Walking through mutations in a minibinder against a MerR family regulator

The surface this binder covers is a mixed one. It is built mostly from helices of the target, with short loops and part of a strand at its edge. Greasy side chains, among them a phenylalanine, an isoleucine and a leucine, lie close to several positively charged arginines and lysines. A binder here meets both oily and charged neighbors.

The target is a MerR family transcriptional regulator from Actinomycetes, a member of a well-known family of bacterial DNA-binding proteins. The structures and effects described here come from a prediction model, not from measurement, and may not reflect real binding.

Target sequence: MNEGSLDIAEVARRSGLAPSALRFYEKKELITSAGRNGLRRTYRPDVLERLELITCARGAGFSIAEISRFLVARPGDPDLRVRMAARARALDEQIGRLSRLRDSLRHAAVCDHEPIVECPDFKQAIGNEPAGREDGHRGPVHTAGADVMARPNGSRSNPVNLGGQS

Starting design, a minibinder of 76 residues: MEEEIKRLFLRALRGYYEAAKEWDPGLTDEEFLRIVNEEWPYYRYDVPEEFGEVPYSDEELRRIFEEAVEEFLRSR

Here is the predicted structure of the unmutated complex.
Amino acid sequence: MNEGSLDIAEVARRSGLAPSALRFYEKKELITSAGRNGLRRTYRPDVLERLELITCARGAGFSIAEISRFLVARPGDPDLRVRMAARARALDEQIGRLSRLRDSLRHAAVCDHEPIVECPDFKQAIGNEPAGREDGHRGPVHTAGADVMARPNGSRSNPVNLGGQS
Amino acid sequence: MEEEIKRLFLRALRGYYEAAKEWDPGLTDEEFLRIVNEEWPYYRYDVPEEFGEVPYSDEELRRIFEEAVEEFLRSR
Repeated sequence: MNEGSLDIAEVARRSGLAPSALRFYEKKELITSAGRNGLRRTYRPDVLERLELITCARGAGFSIAEISRFLVARPGDPDLRVRMAARARALDEQIGRLSRLRDSLRHAAVCDHEPIVECPDFKQAIGNEPAGREDGHRGPVHTAGADVMARPNGSRSNPVNLGGQS
Repeated sequence: MEEEIKRLFLRALRGYYEAAKEWDPGLTDEEFLRIVNEEWPYYRYDVPEEFGEVPYSDEELRRIFEEAVEEFLRSR
């Protein structure tokens, strides 16, 4: 293997993606092989940077199909701007909900109410707000084991921590 | 050793399936099966890459692969 290319096994190790997933990504033109050595695909080293971008975008909630469109979009693309703004607003709403919960938990940790579930601040954090029931998040109804926040199907994956964790 | 090979196949099937479903949530089992069968040579190649030489014929490895596919579809 020459110094200017990485084989699929090395890319898989450094990205955290299975070789089968990398083959799928190439099939959908998310990445491009530099060549082949028999059955073994080879890639230019900058494929790792591309995979990091893809992983980051998946962590932000974009599907692989959306990402394939964004990889060729130019700055100022109206569709890209709309989708990015919408995702950012969804994240702002989630951050708001989590911040209120965090603050209520901090209060509960020092609160003297007995039982703690009778604390007014605790009740407000879990009872008065439609956390996970109804908001602009209603697409499919939400659950992930008592999850109080709705999650769209298929869009939330933990970021593969840049695939290439050392 | 047969179980270790099956687990390798299951991991590979899961990696492909998850990426393909993210691309097309409407992916059918029929289309998935067609694709994994076309890609059998790559799954076969994964075996010596992970384990080196193994005491199984191509036919035996194909059987193990087919069992893994069936198990994956039941358990996903």

The starting design meets the target with two helices. On helix 1, the binder's Trp23 packs against the target's Phe24, Lys28, Ile64, Ala65 and Ser68, while Ala19, Ala20 and Tyr16 lie against Phe24. Glu22 forms a salt bridge, a contact between opposite charges, with Arg58. On helix 2, Glu39 pairs with Arg23 and Glu49 with Arg40, and Tyr42 packs on Arg23 and Leu39. This is the first working design, the version each mutant is compared with until a better one replaces it.

1. The first mutant carries three mutations: Tyr16 to Val, Trp23 to Tyr and Tyr42 to Ile. In the working design, Tyr16 packs on the target's Ser20 and Phe24, and its backbone hydrogen bonds to Ser20. Trp23 covers the patch from Phe24 to Ser68, and Tyr42 packs on Arg23 and Leu39 and hydrogen bonds to Arg36. Predicted affinity falls far, and the working design stays as it is. The model no longer places this binder with confidence, so no new contacts can be read. All three mutations shrink an aromatic side chain or remove it, but their effects cannot be separated.

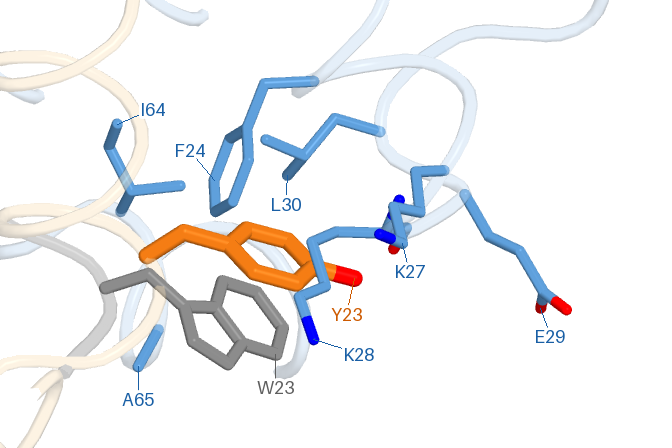
Trp23 to Tyr, laid onto the earlier design's pose near Phe24, Lys28, Ile64 and Ala65, with the old side chain gray, the new one orange and the target blue. Each close-up shows one of several predicted models, with close polar atoms joined by dashes; the description keeps to bonds found in a majority of the models.

2. The next mutation is Gly15 to Ala, on helix 1, where the glycine only grazes the target's Ala18, Ser20 and Ala21. Predicted affinity rises, and this mutant becomes the working design. Ala15 makes the same light contacts. Elsewhere, the backbone hydrogen bond from Tyr16 to Ser20 is lost, and Glu49 comes near Asp7, a like charge. The contacts do not explain the gain; alanine generally suits a helix better than glycine, which may contribute.

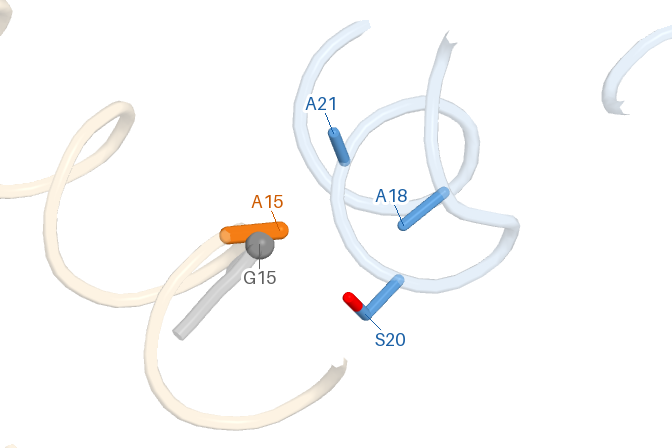
Gly15 to Ala, with the target's Ala18, Ser20 and Ala21.

3. Ala20 to Leu comes next. Ala20 sits on helix 1 with its small side chain against the target's Phe24. With leucine there, predicted affinity drops a long way, and the mutation is not kept. The binder's placement becomes uncertain, leaving no contacts to compare. A plausible reason is size: the space beside Phe24 may not accept a larger side chain.

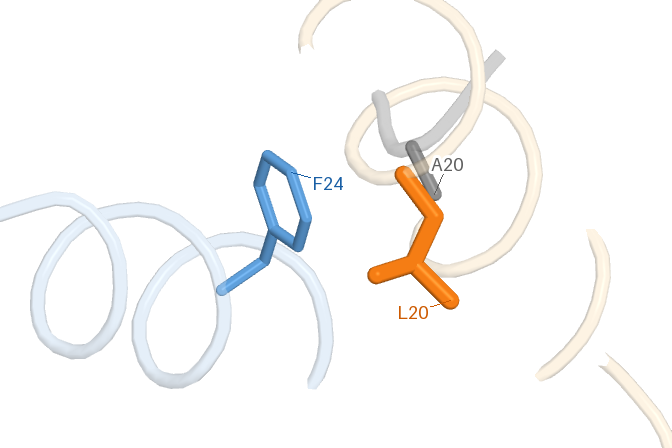
Ala20 to Leu, laid onto the earlier design's pose beside the target's Phe24.

4. This mutant has Glu22 to Leu. In the working design, Glu22 forms its salt bridge with Arg58, packs on Ser63 and Ile64, and hydrogen bonds through its side chain to the backbone of Ile64. The mutation brings a large fall in predicted affinity, so the working design is unchanged. The model gives no trustworthy position for the mutant. Leucine's side chain can form neither a salt bridge nor a hydrogen bond, which probably counts against it here.

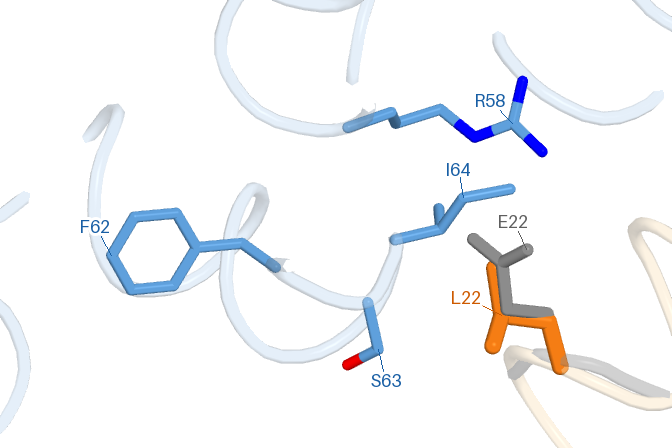
Glu22 to Leu, laid onto the earlier design's pose near Arg58, Ser63 and Ile64.

5. Here Trp23 to Tyr is made alone. Trp23 packs on the target's Phe24, Lys28, Ile64, Ala65 and Ser68. Predicted affinity falls heavily, and tryptophan stays. This time the pose can be read: Tyr23 still reaches Phe24, Lys28, Ile64 and Ala65 but loses Ser68. Farther away, Tyr42 gains packing on Arg41, while Tyr16 loses a hydrogen bond to Lys27 and Glu22 loses its hydrogen bond to the Ile64 backbone. Tyrosine is aromatic but smaller, so it likely fills this patch less well.

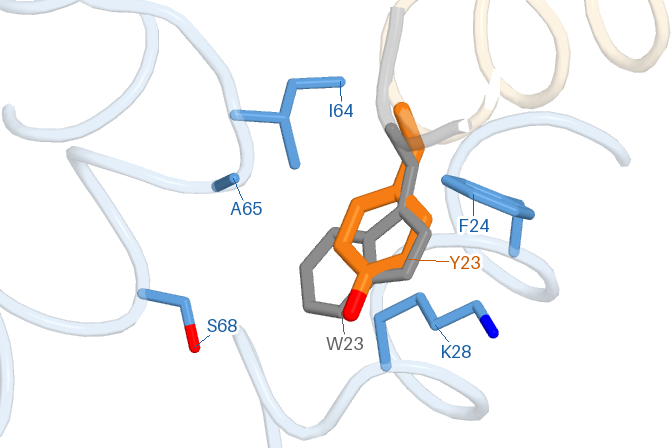
Trp23 to Tyr, with the target's Phe24, Lys28, Ile64, Ala65 and Ser68.

6. Glu22 to Lys reverses the charge at a position that pairs with Arg58, packs on Ser63 and Ile64, and hydrogen bonds to the backbone of Ile64. The result is a steep fall in predicted affinity, and glutamate is retained. No reliable arrangement emerges for the mutant. Lysine and Arg58 are both positive, so repulsion is the likely problem.

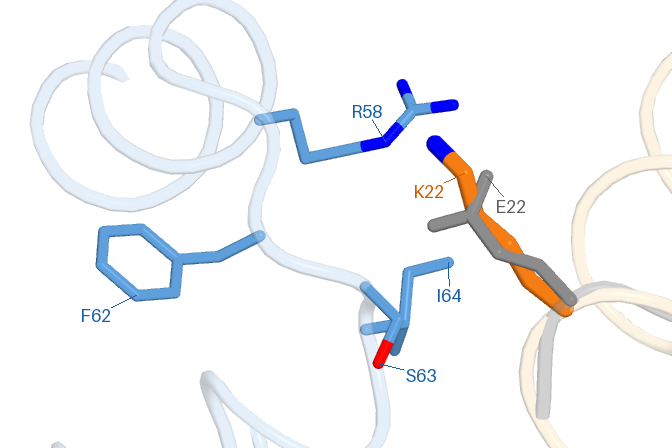
Glu22 to Lys, laid onto the earlier design's pose near Arg58, Ser63 and Ile64.

7. The mutation is now Trp23 to Asp, placing a short, negatively charged side chain where tryptophan packs on Phe24, Lys28, Ile64, Ala65 and Ser68. Much lower predicted affinity follows, and the working design stands. The predicted pose is too uncertain to interpret. Aspartate is small and charged, and probably cannot replace a broad aromatic surface against Phe24 and Ile64.

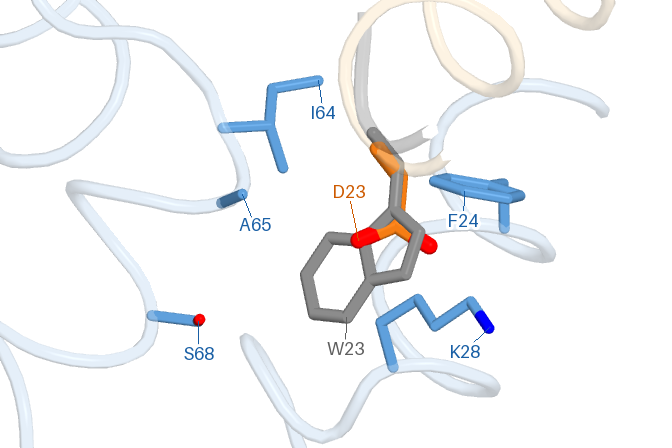
Trp23 to Asp, laid onto the earlier design's pose near Phe24, Lys28, Ile64, Ala65 and Ser68.

8. Trp23 to Glu tests a longer acidic side chain against the same five target residues. Again predicted affinity falls far, and the mutation is set aside. The model cannot settle on a pose. Although Lys28 is nearby and positive, that possible attraction evidently does not make up, in the prediction, for the lost aromatic packing.

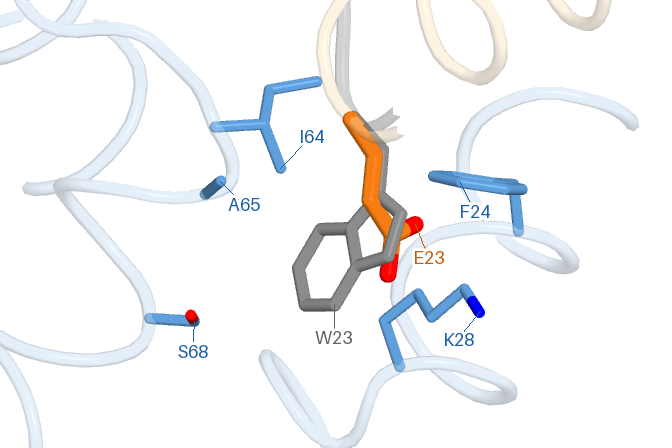
Trp23 to Glu, laid onto the earlier design's pose near Phe24, Lys28, Ile64, Ala65 and Ser68.

9. Three mutations on helix 1 arrive together: Tyr16 to Lys, Ala19 to Tyr and Ala20 to Ile. Tyr16 packs on Ser20 and Phe24 and hydrogen bonds to Lys27; both alanines pack on Phe24. The mutant's predicted affinity is far below that of the working design, which remains in place. Its contacts cannot be read with confidence. The added bulk at 20 may hurt, as it seems to with leucine, but this mutant cannot show how much each mutation contributes.

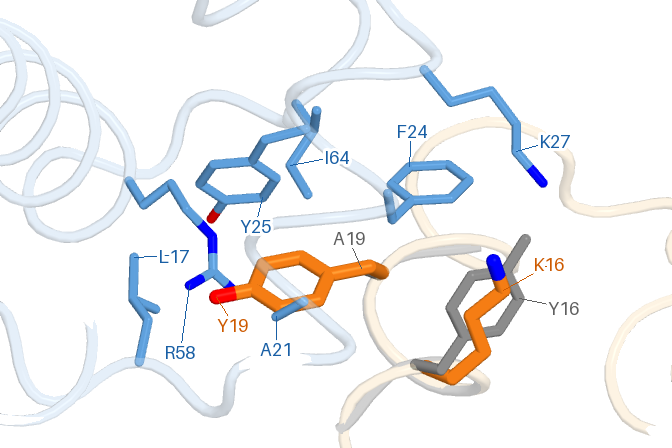
Tyr16 to Lys and Ala19 to Tyr, laid onto the earlier design's pose near Phe24, Tyr25, Lys27 and Ile64.

10. Ala20 to Gln puts a longer, polar side chain against the target's Phe24, where alanine packs. Predicted affinity falls by a wide margin, so alanine remains. Once more the binding pose is unclear. Glutamine is both larger than alanine and polar, and either property could be unwelcome beside Phe24.

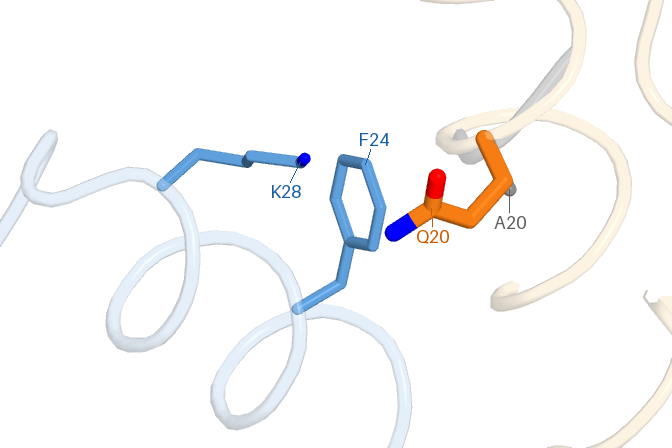
Ala20 to Gln, laid onto the earlier design's pose near the target's Phe24 and Lys28.

11. On helix 2, Tyr42 to Gly removes a whole aromatic side chain, one that packs on the target's Arg23 and Leu39. Predicted affinity rises, and the mutant becomes the working design. Gly42 now makes a backbone hydrogen bond to Arg23, and the binder's Tyr45 gains packing on Leu39, while Tyr16 loses its hydrogen bond to Lys27. Perhaps the bulk at 42 is dispensable because Tyr45 now covers Leu39.

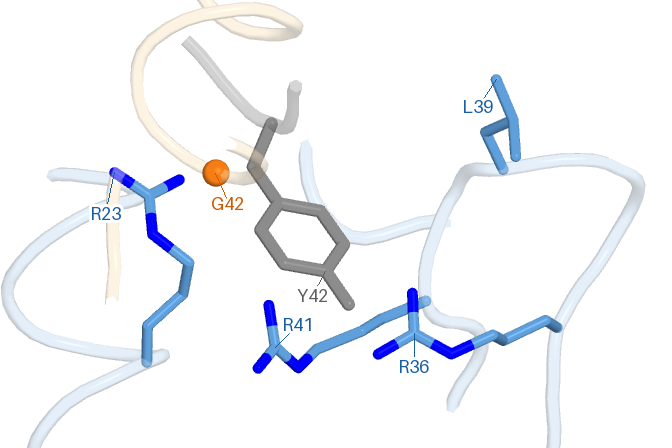
Tyr42 to Gly, with the target's Arg23, Arg36, Leu39 and Arg41.

12. Trp23 to Tyr is now made in the new working design, where Trp23 still packs on Phe24, Lys28, Ile64, Ala65 and Ser68. Predicted affinity is again much reduced, and the mutation is not carried forward. Tyr23 keeps all of these neighbors except Ser68. Ile35 gains packing on Lys27, and Glu39 gains a salt bridge with Arg41, yet neither offsets the loss. The smaller aromatic surface remains the likely reason.

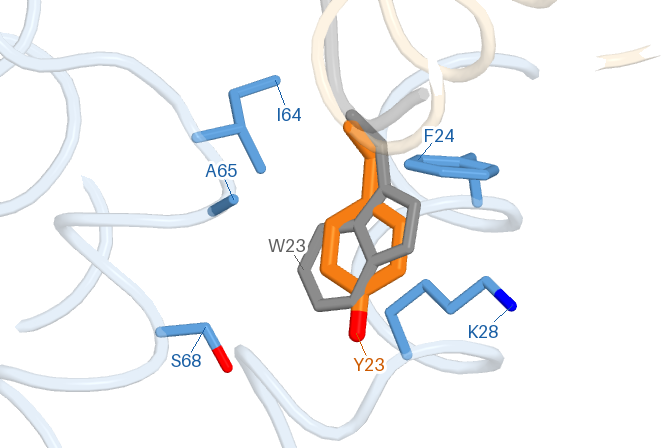
Trp23 to Tyr in the later design, with the target's Phe24, Lys28, Ile64, Ala65 and Ser68.

13. This mutant combines Ala19 to Val on helix 1 with Ile35 to Asn and Tyr43 to Phe on helix 2. Ala19 packs on Phe24, Ile35 lightly meets Lys27, and Tyr43 packs on Ser20. Predicted affinity rises, and all three mutations enter the working design. Val19 now reaches Ala21, Phe24, Tyr25 and Ile64; Asn35 and Phe43 keep their predecessors' contacts, and Glu39 loses a salt bridge with Lys27. Valine's larger nonpolar surface may help, but the gain belongs to the set, not to any one mutation.

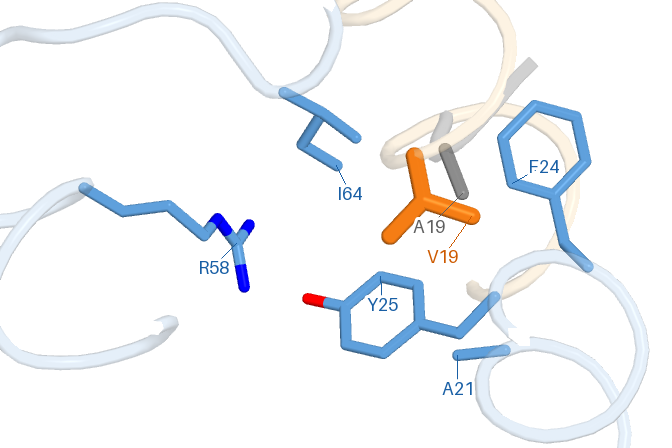
Ala19 to Val, with the target's Ala21, Phe24, Tyr25, Arg58 and Ile64.

14. Ala20 to Trp places the largest natural side chain where alanine packs on Phe24. Predicted affinity falls, though less severely than with leucine or glutamine in earlier backgrounds, and alanine stays. Trp20 still packs on Phe24, and Asn35 gains a hydrogen bond to Lys27. Extra bulk is a likely cost, but size alone does not explain why this fall is milder.

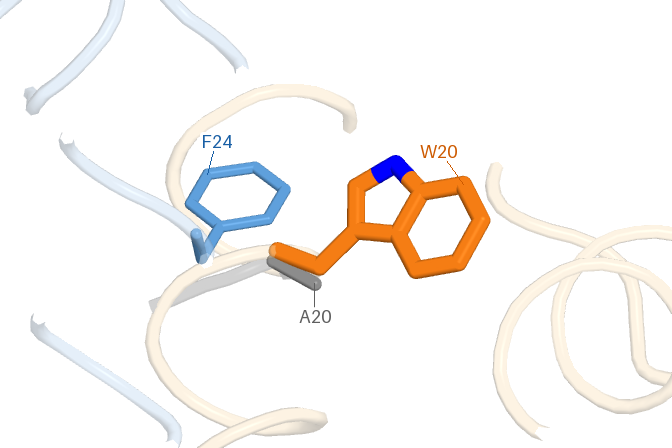
Ala20 to Trp, with the target's Phe24.

15. With Tyr16 to Gln, a polar side chain takes the place of an aromatic one that packs on Ser20 and Phe24. The prediction is a fall in affinity, and tyrosine is kept. Gln16 still packs on both residues and even adds a side-chain hydrogen bond to the backbone of Ser20. The likely loss is aromatic surface against Phe24, which the new bond does not repay.

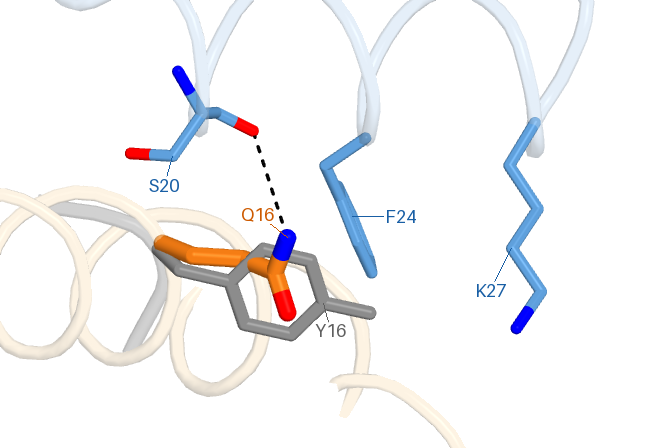
Tyr16 to Gln, with the target's Ser20, Phe24 and Lys27.

16. Glu22 to Lys is tried in the current working design, where Glu22 pairs with Arg58 and packs on Ile64. Predicted affinity falls sharply, and the mutation is rejected. Lys22 still packs on Ile64, but the salt bridge is gone. As before, placing a positive charge near Arg58 is the probable fault.

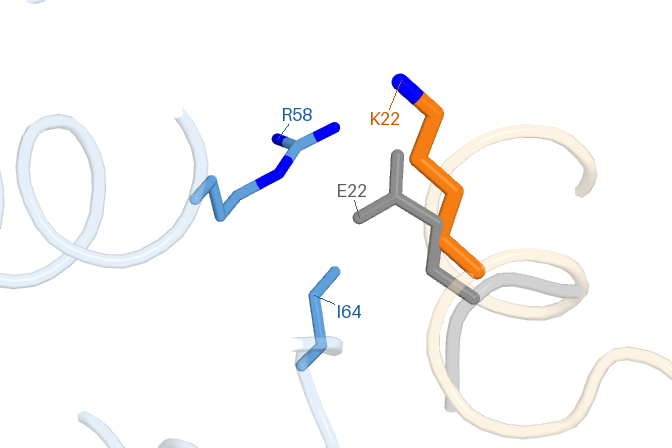
Glu22 to Lys in the later design, with the target's Arg58 and Ile64.

17. Glu22 to Asn swaps the charged side chain that pairs with Arg58 and packs on Ile64 for a neutral, polar one. Predicted affinity rises, and the mutant becomes the working design. The salt bridge with Arg58 is lost, but Asn22 packs on Ser63 and Ile64 and hydrogen bonds through its side chain to the backbone of Ile64. Elsewhere, Glu39 regains a salt bridge with Lys27. A polar group that can hydrogen bond without adding positive charge seems to suit this spot.

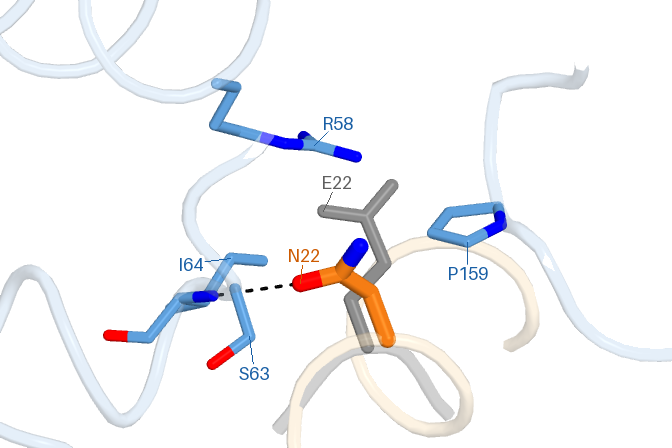
Glu22 to Asn, with the target's Arg58, Ser63, Ile64 and Pro159.

This last mutant is the best design overall, with a predicted affinity far above that of the starting design. It carries Gly15 to Ala, Ala19 to Val, Glu22 to Asn, Ile35 to Asn, Tyr42 to Gly and Tyr43 to Phe.

Final design: MEEEIKRLFLRALRAYYEVAKNWDPGLTDEEFLRNVNEEWPGFRYDVPEEFGEVPYSDEELRRIFEEAVEEFLRSR

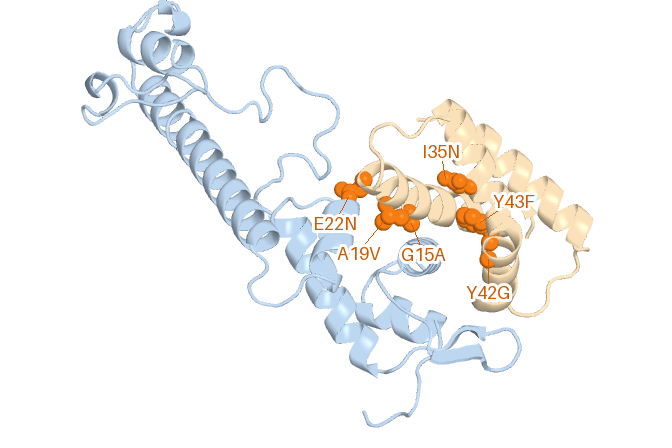
The whole final complex, with the target pale blue, the binder pale orange and the side chains that differ from the starting design shown as orange spheres.

What this target wants from a binder

The predictions favor a helix 1 that packs closely against the target's Phe24 and Ile64. Position 23 is the clearest case: it wants tryptophan, since tyrosine falls far short even while keeping most contacts, and acidic side chains fare no better. Position 20 wants a small side chain; every larger one tried alone lowers predicted affinity. Position 16 favors an aromatic residue over glutamine, while valine and lysine were tried there only alongside other mutations. Valine at 19 looks promising, but it came with two other changes.

At position 22, the predictions favor a polar side chain without positive charge. Asparagine does better than glutamate even without the salt bridge to Arg58, whereas leucine and lysine do much worse. Alanine at 15 is also favored, though its contacts do not say why.

On helix 2, glycine is favored over tyrosine at 42, so a large side chain is not needed there. Asparagine at 35 and phenylalanine at 43 belong to a favorable set, and their separate value is unknown. In the final model, acidic residues also face the target's positive charges: Glu18 pairs with Arg58, Glu38 and Glu39 with Lys27, and Asp46 with Arg23. These pairings look sensible on charge grounds, but none of those positions was mutated. Above all, the predictions advise against shrinking Trp23, crowding position 20, or placing a positive charge beside Arg58.